# Side-chain preferences of a minibinder against a PilZ domain-containing protein

A phenylalanine in a short helix near the C-terminus marked the modelled binding site on the target, a PilZ domain-containing protein from Pirellulaceae. All structures and binding effects were computed, and none was measured.

Target sequence: MPSAWDEFFSETGVVTNLDPERRGKQRRIVRLKGLMAIDQPLPSIARRKYFFGVYTKDFSKDACGVVTPFQLFPEERVRLVLPTFWLELRVVRCHRETKTCFDTGFELLHRHDPHRSAFISGGNFLKV

Starting minibinder, 63 residues: GIYIFPIVFGPFQYTFIIDDDEDKLKKSEKQAKKIYKKAKKDPKVPEKLKKLLEFFFRYIFGN

Predicted starting complex, target first:
């Protein structure tokens, strides 16, 4: 975990929006550590079934930005688990910043209260 | 049912096994707590990862 991440997590505020009529789409800087899993990869892409660490960048009513450790592709669906809620998200864009840091944008599909089902629901993980 | 989910964060990996049957959940909690406490005491584990494991534990076992 690079030391530059401490500066990243200390940043606060509101993402600048010059259009005041778009209040519902205003993005707030929210820098949290979270866990992500890919629930629906693209059919042609093999994805390992695990939770990987991510760092959130910002949130709006219907979207969020997240720094992911590898490339995700538009239309893949993921779950993002945060300390006080978890989300079902759809990838809309992904931009490589470095070899291991990707600025990934998501559409928010569903927001859920914290519950163990964030980790064990769905068919994406092995049952024994 | 029994669920196995690995968590990967940088060079660190933790694998949790949870049996969510009513009579097995407490045993799963004890095993998960051992993993979490060992990581919490390990000075090589970053504090941000310790906090992540803590919220995972609270999330799953209702704390």
């Amino acid at each position: 975990m690079p030391s530059a991440w401490d500066e990243f997590f200390s940043e606060t505020g509101v993402v600048t929006n010059l259009d005041p009529e778009r209040r519902g789409k205003q993005r707030r800087i929210v820098r949290l550590k979270g866990l992500m899993a890919i629930d629906q990869p693209l059919p042609s892409i093999a994805r390992r079934k695990y939770f990987f660490g991510v760092y959130t960048k910002d949130f709006s009513k219907d979207a969020c930005g997240v720094v992911t450790p590898f490339q995700l592709f538009p239309e893949e669906r993921v779950r993002l688990v945060l300390p006080t809620f978890w989300l079902e998200l759809r990838v809309v864009r992904c931009h490589r910043e470095t070899k291991t840091c990707f600025d990934t944008g998501f559409e928010l599909l569903h927001r859920h209260d914290p519950h163990r089902s964030a980790f064990i629901s769905g068919g994406n993980f092995l049952k024994v | 049912g029994i669920y196995i989910f690995p968590i990967v964060f940088g060079p660190f990996q933790y694998t949790f096994i949870i049996d969510d049957d009513e009579d097995k959940l407490k045993k799963s909690e004890k095993q998960a707590k051992k993993i979490y406490k060992k990581a919490k005491k390990d000075p090589k584990v970053p504090e941000k990862l310790k906090k992540l494991l803590e919220f995972f534990f609270r999330y799953i076992f209702g704390n």

Each variant was made from, and compared with, the best design so far. Mutations were carried forward only where stated.

## Helix 2 and the strand pairing

K48D, in the binder's helix 2, greatly strengthened predicted binding. The starting design could not be placed reliably on the target, whereas Asp48 formed a salt bridge with target Lys33 and a hydrogen bond to target Tyr55. Replacing a positive charge beside Lys33 probably removed a repulsion. K48D was carried forward.

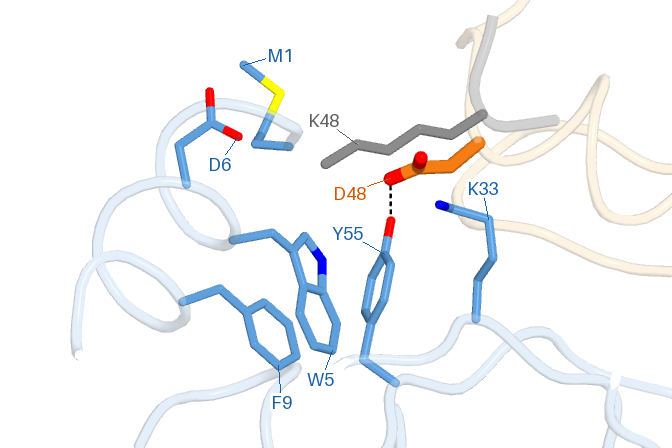
K48D near target Lys33 and Tyr55, with the old side chain gray, the new one orange and target residues blue. Here and below, any dashes link polar atoms that lie close in one sampled model; the text follows the consensus of the predictions, so the two can differ.

V8I, in binder strand 1, was predicted to be highly detrimental. Both residues lay against target Tyr50 and paired with the backbone of Phe51 and Gly53, although binder Gln13 lost its hydrogen bond to target Arg48. The nearly unchanged local contacts did not explain so large a penalty.

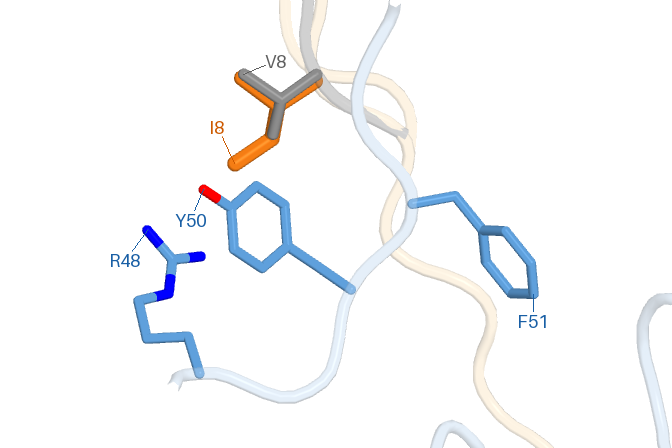
V8I beside target Arg48, Tyr50 and Phe51.

With F5N, the modelled complex seemed far more loosely bound. Binder Phe5 had packed against target Phe51, Phe119 and Ile120, while Asn5 touched Lys49, Tyr50 and Phe51. A small polar amide was probably unable to cover the hydrophobic face of the target helix.

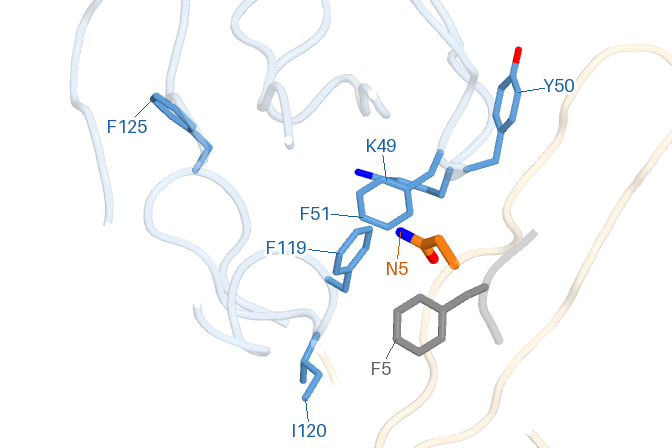
F5N among target Lys49, Tyr50, Phe51, Phe119 and Ile120.

In the I4E/F57L variant, predicted binding was stronger than in the best design so far. Binder Glu4 kept the contact with target Leu126 and added a backbone hydrogen bond to Asn124, while binder Ile2 and Tyr3 engaged target Leu126 and Phe125, respectively. Position 57 had no lasting target contact before or after. Extended strand pairing may have explained the gain, but neither mutation could be credited alone. Both were kept.

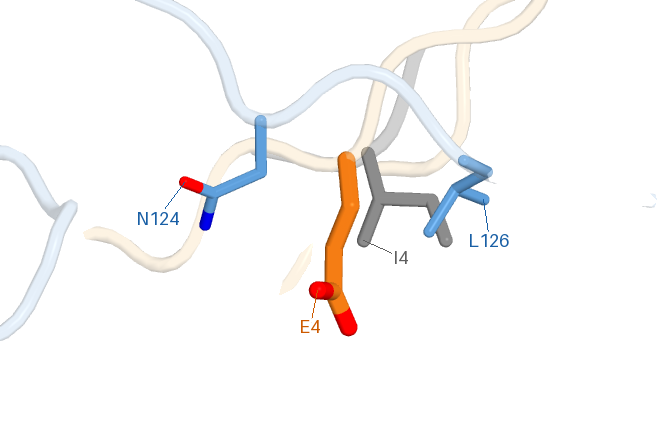
I4E beside target Asn124 and Leu126.

## The hydrophobic face and its edges

Per the model, I7Q severely impaired recognition of the target. Binder Ile7 had rested on target Leu35, and the variant had no reliable placement. Burying a polar amide against leucine was presumably costly.

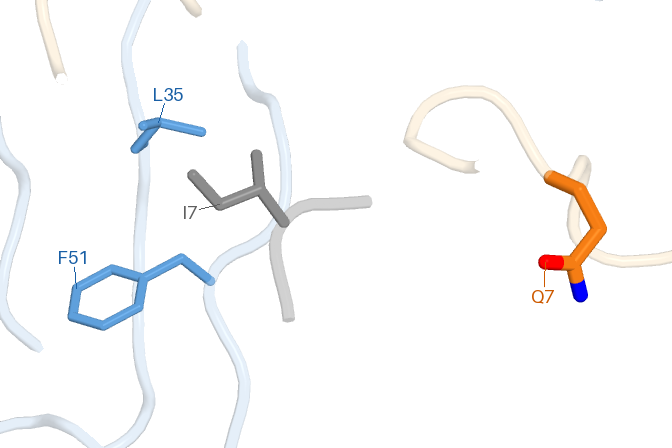
I7Q overlaid on the earlier design's pose, near target Leu35 and Phe51.

When F5A and L52T were introduced together, predicted affinity fell sharply. Binder Ala5 no longer reached target Phe119, Ile120 or Gly123, and Thr52 kept target Leu35 but lost Lys33 and Gly34. Both mutations removed hydrophobic surface, so either could have been responsible.

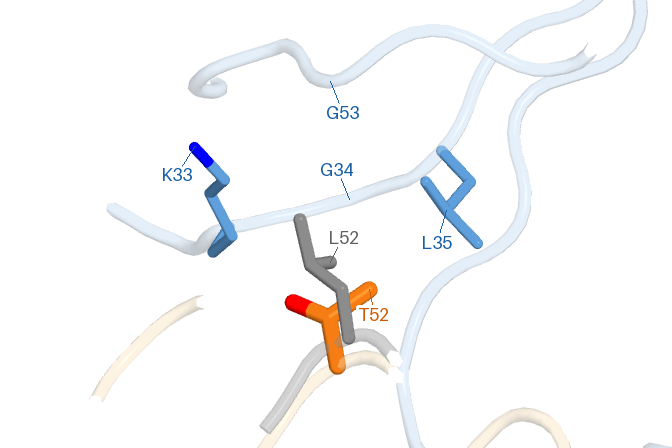
L52T near target Lys33, Gly34 and Leu35.

E4H with P46L greatly weakened predicted binding. Binder Glu4 had paired with target Asn124, whereas Pro46, in a binder loop, had made no persistent contact. Losing proline may have loosened that loop, but the variant's position was too uncertain to reveal a cause.

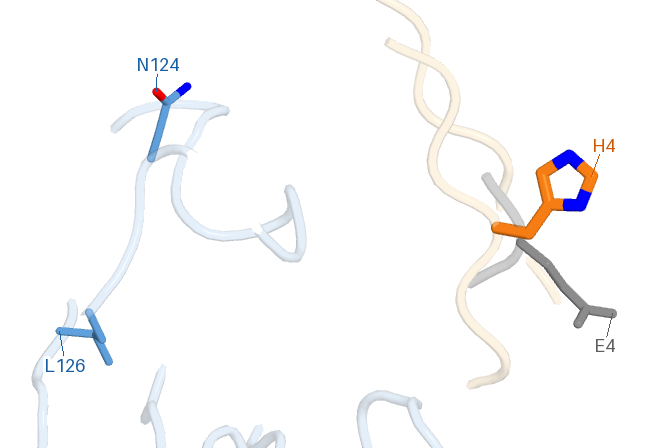
E4H beside target Asn124 and Leu126.

F56I with Y59E was predicted to be roughly neutral. Binder Tyr59 had nestled among target Val81, Pro83, Pro114, His115, Ala118 and Phe119, hydrogen-bonding to the backbone of Leu82 and Phe85. In a shifted pose, Glu59 hydrogen-bonded to target Trp86 and the His115 backbone, while binder position 56 kept Phe119 and added Val81. The new contacts may have offset those lost.

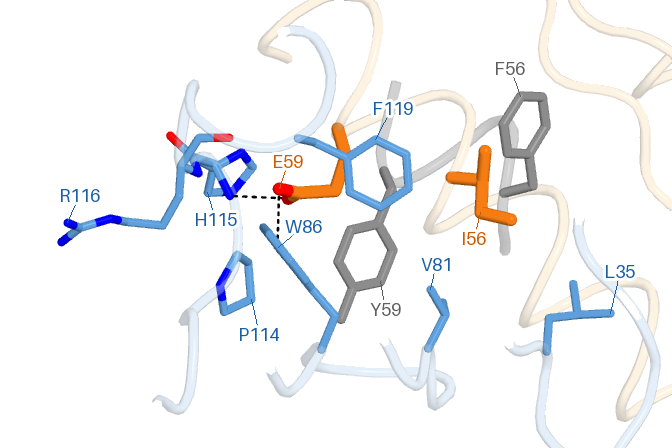
F56I and Y59E near target Val81, Trp86, His115 and Phe119.

With E4K, the modelled complex seemed about as tightly bound. The residue's backbone hydrogen bond moved from target Asn124 to Leu126, and that of binder Ile2 moved from Leu126 to Val128. Tolerance of the charge reversal suggested that this stretch relied mainly on backbone pairing, in more than one register.

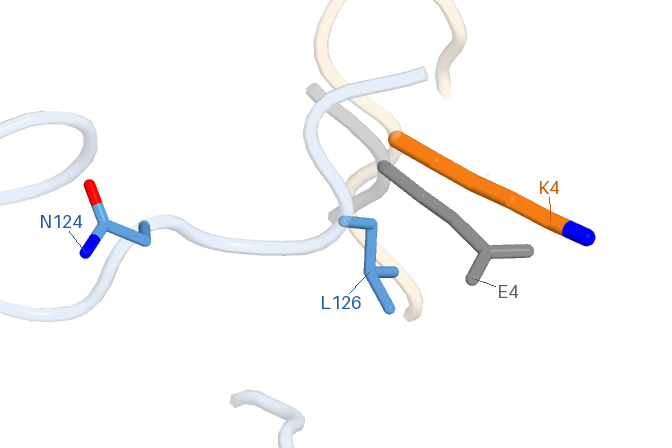
E4K beside target Asn124 and Leu126.

In the F5M variant, computed binding was about as strong as before. Binder Met5 lost target Gly123 but retained Phe119 and Ile120. A long, flexible hydrophobic side chain could apparently stand in for the aromatic ring.

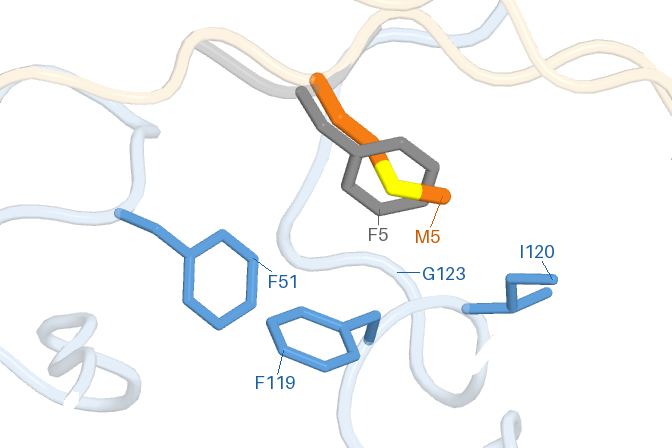
F5M among target Phe51, Phe119, Ile120 and Gly123.

## Target Lys33 and the neighboring strands

Per the model, K51E enhanced recognition of the target. Binder Lys51 had placed a positive charge close to target Lys33, and Glu51 formed a salt bridge with it instead, probably turning repulsion into attraction. Elsewhere, binder Ile2 gained a backbone hydrogen bond to target Lys127. K51E was carried forward.

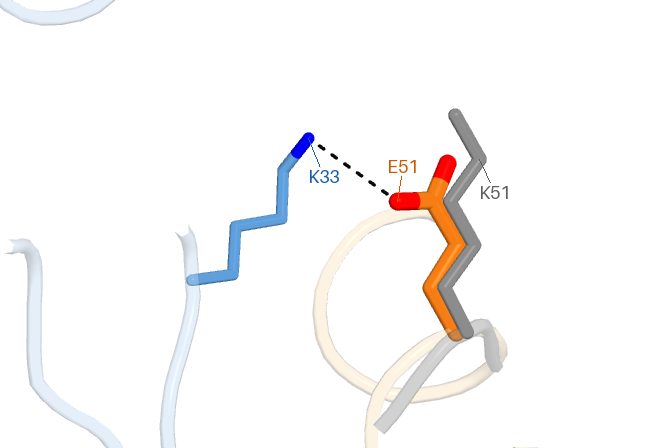
K51E beside target Lys33.

When E4I and P6I were introduced, predicted affinity roughly held. Like the proline, binder Ile6 touched target Tyr50 and paired with the Phe51 backbone. Ile4 exchanged backbone pairing with target Asn124 for Leu126 and also reached Val128, again suggesting that glutamate was dispensable there.

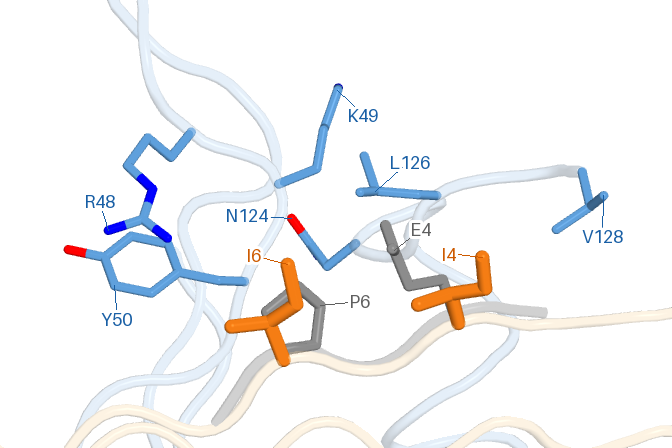
E4I and P6I near target Tyr50, Asn124, Leu126 and Val128.

F55V largely preserved predicted binding. Binder Phe55 had spanned target Gly34, Leu35, Val81, Leu82, Pro83 and Phe119, whereas Val55 reached only Pro83. The binder's N-terminal pairing also rearranged, but the contacts left it unclear why so much packing could be spared.

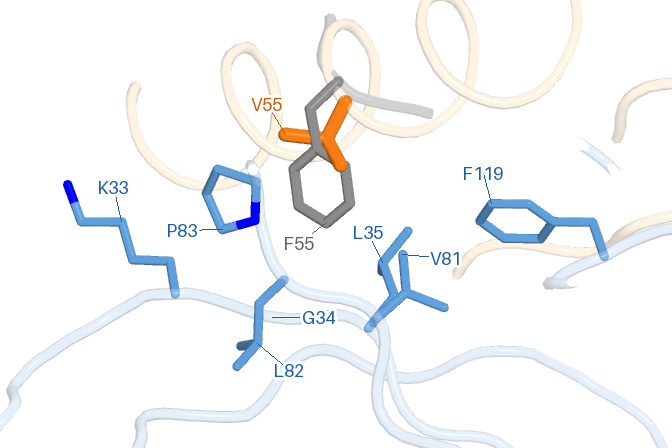
F55V among target Leu35, Val81, Pro83 and Phe119.

F9L was predicted to be about neutral for binding. Binder Phe9 had leaned on target Tyr55, and Leu9 touched Gly53 instead. The contact between aromatic rings therefore seemed nonessential.

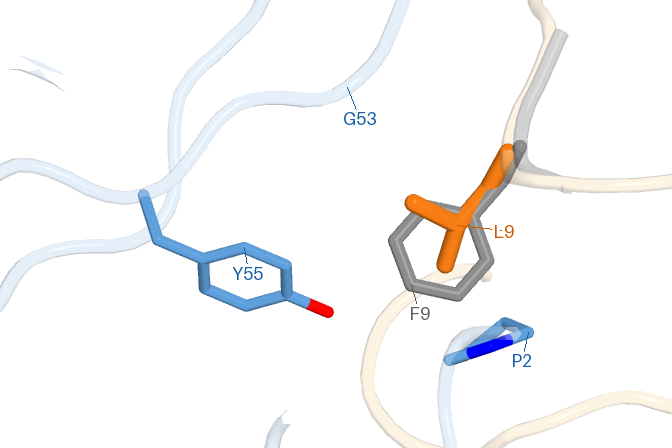
F9L near target Gly53 and Tyr55.

## Around target Phe119 and Tyr55

With F5D and D48N, the modelled complex seemed much more loosely bound. Binder Asp5 gave up target Phe119, Ile120 and Gly123 for Phe51 and a hydrogen bond to Ser121. Asn48 kept the hydrogen bond to target Tyr55 but lost the salt bridge with Lys33. The earlier F5N result pointed toward position 5, although the two effects were not separated.

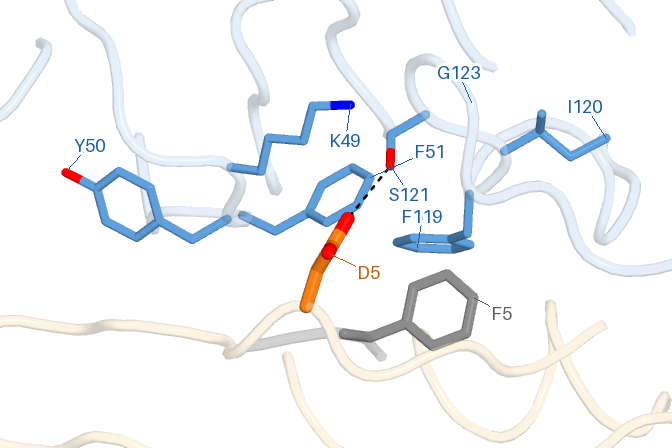
F5D among target Phe51, Phe119, Ile120 and Ser121.

In the F5P/I60R variant, predicted binding was far weaker, and no dependable pose emerged. Binder Phe5 and Ile60 had both covered target Phe119 and Ile120. Proline may have distorted the strand, or arginine may have brought charge onto this nonpolar patch.

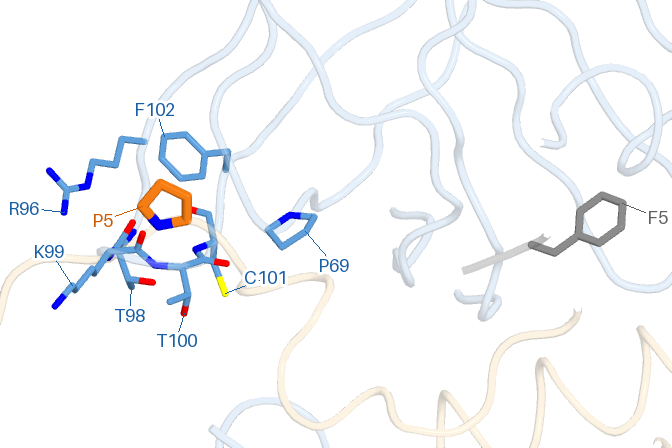
F5P overlaid on the earlier design's pose, with target Pro69, Arg96 and Phe102.

When D48E was introduced, predicted affinity stayed about level. Binder Glu48 still touched target Lys33 and Tyr55, but without the salt bridge or hydrogen bond made by aspartate. Compatible charge near Lys33 may thus have mattered more than exact bonding geometry.

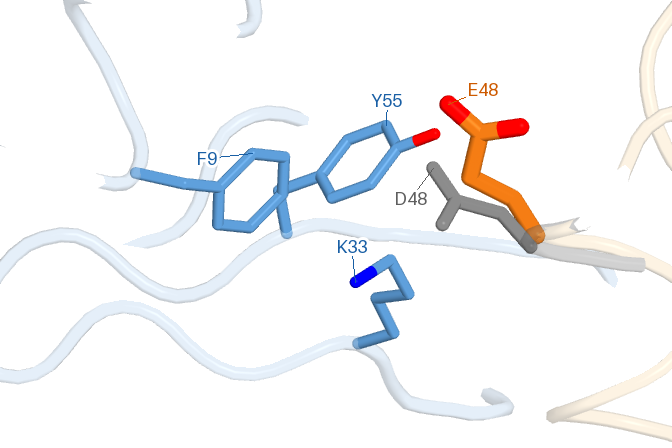
D48E near target Phe9, Lys33 and Tyr55.

## The whole interface

The best design overall carried I4E, K48D, K51E and F57L. It ranked far above the start and had a confidently predicted interface.

Final sequence: GIYEFPIVFGPFQYTFIIDDDEDKLKKSEKQAKKIYKKAKKDPKVPEDLKELLEFFLRYIFGN

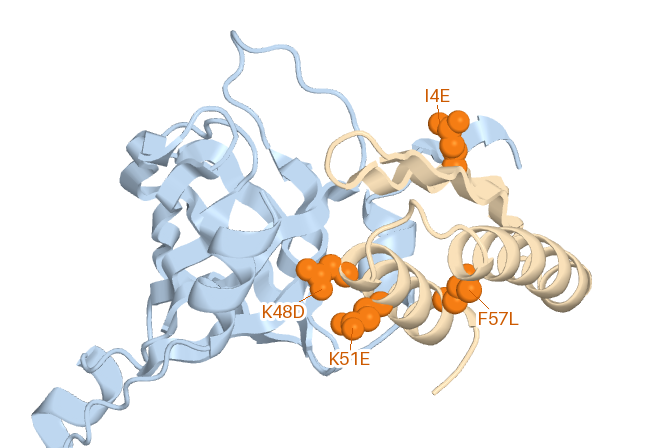
The final complex, with the target pale blue, the binder pale orange and side chains that differ from the start as orange spheres.

The predictions favored a binder strand that paired with the target backbone, through positions 6 and 8 at Phe51 and Gly53 and through positions 2 and 4 near the target's C-terminus. They also favored phenylalanine or methionine at position 5 against target Phe119 and Ile120, isoleucine at 7 against Leu35, and valine at 8. On helix 2, acidic side chains at 48 and 51 suited target Lys33.

Binder Leu52 and Ile60 added hydrophobic packing, although neither was tested alone. Positions 4, 9 and 55 accepted some substitution, as did 56 and 59 when changed together. The predictions argued against polar side chains at 5 or 7, isoleucine at 8, and lysine facing target Lys33.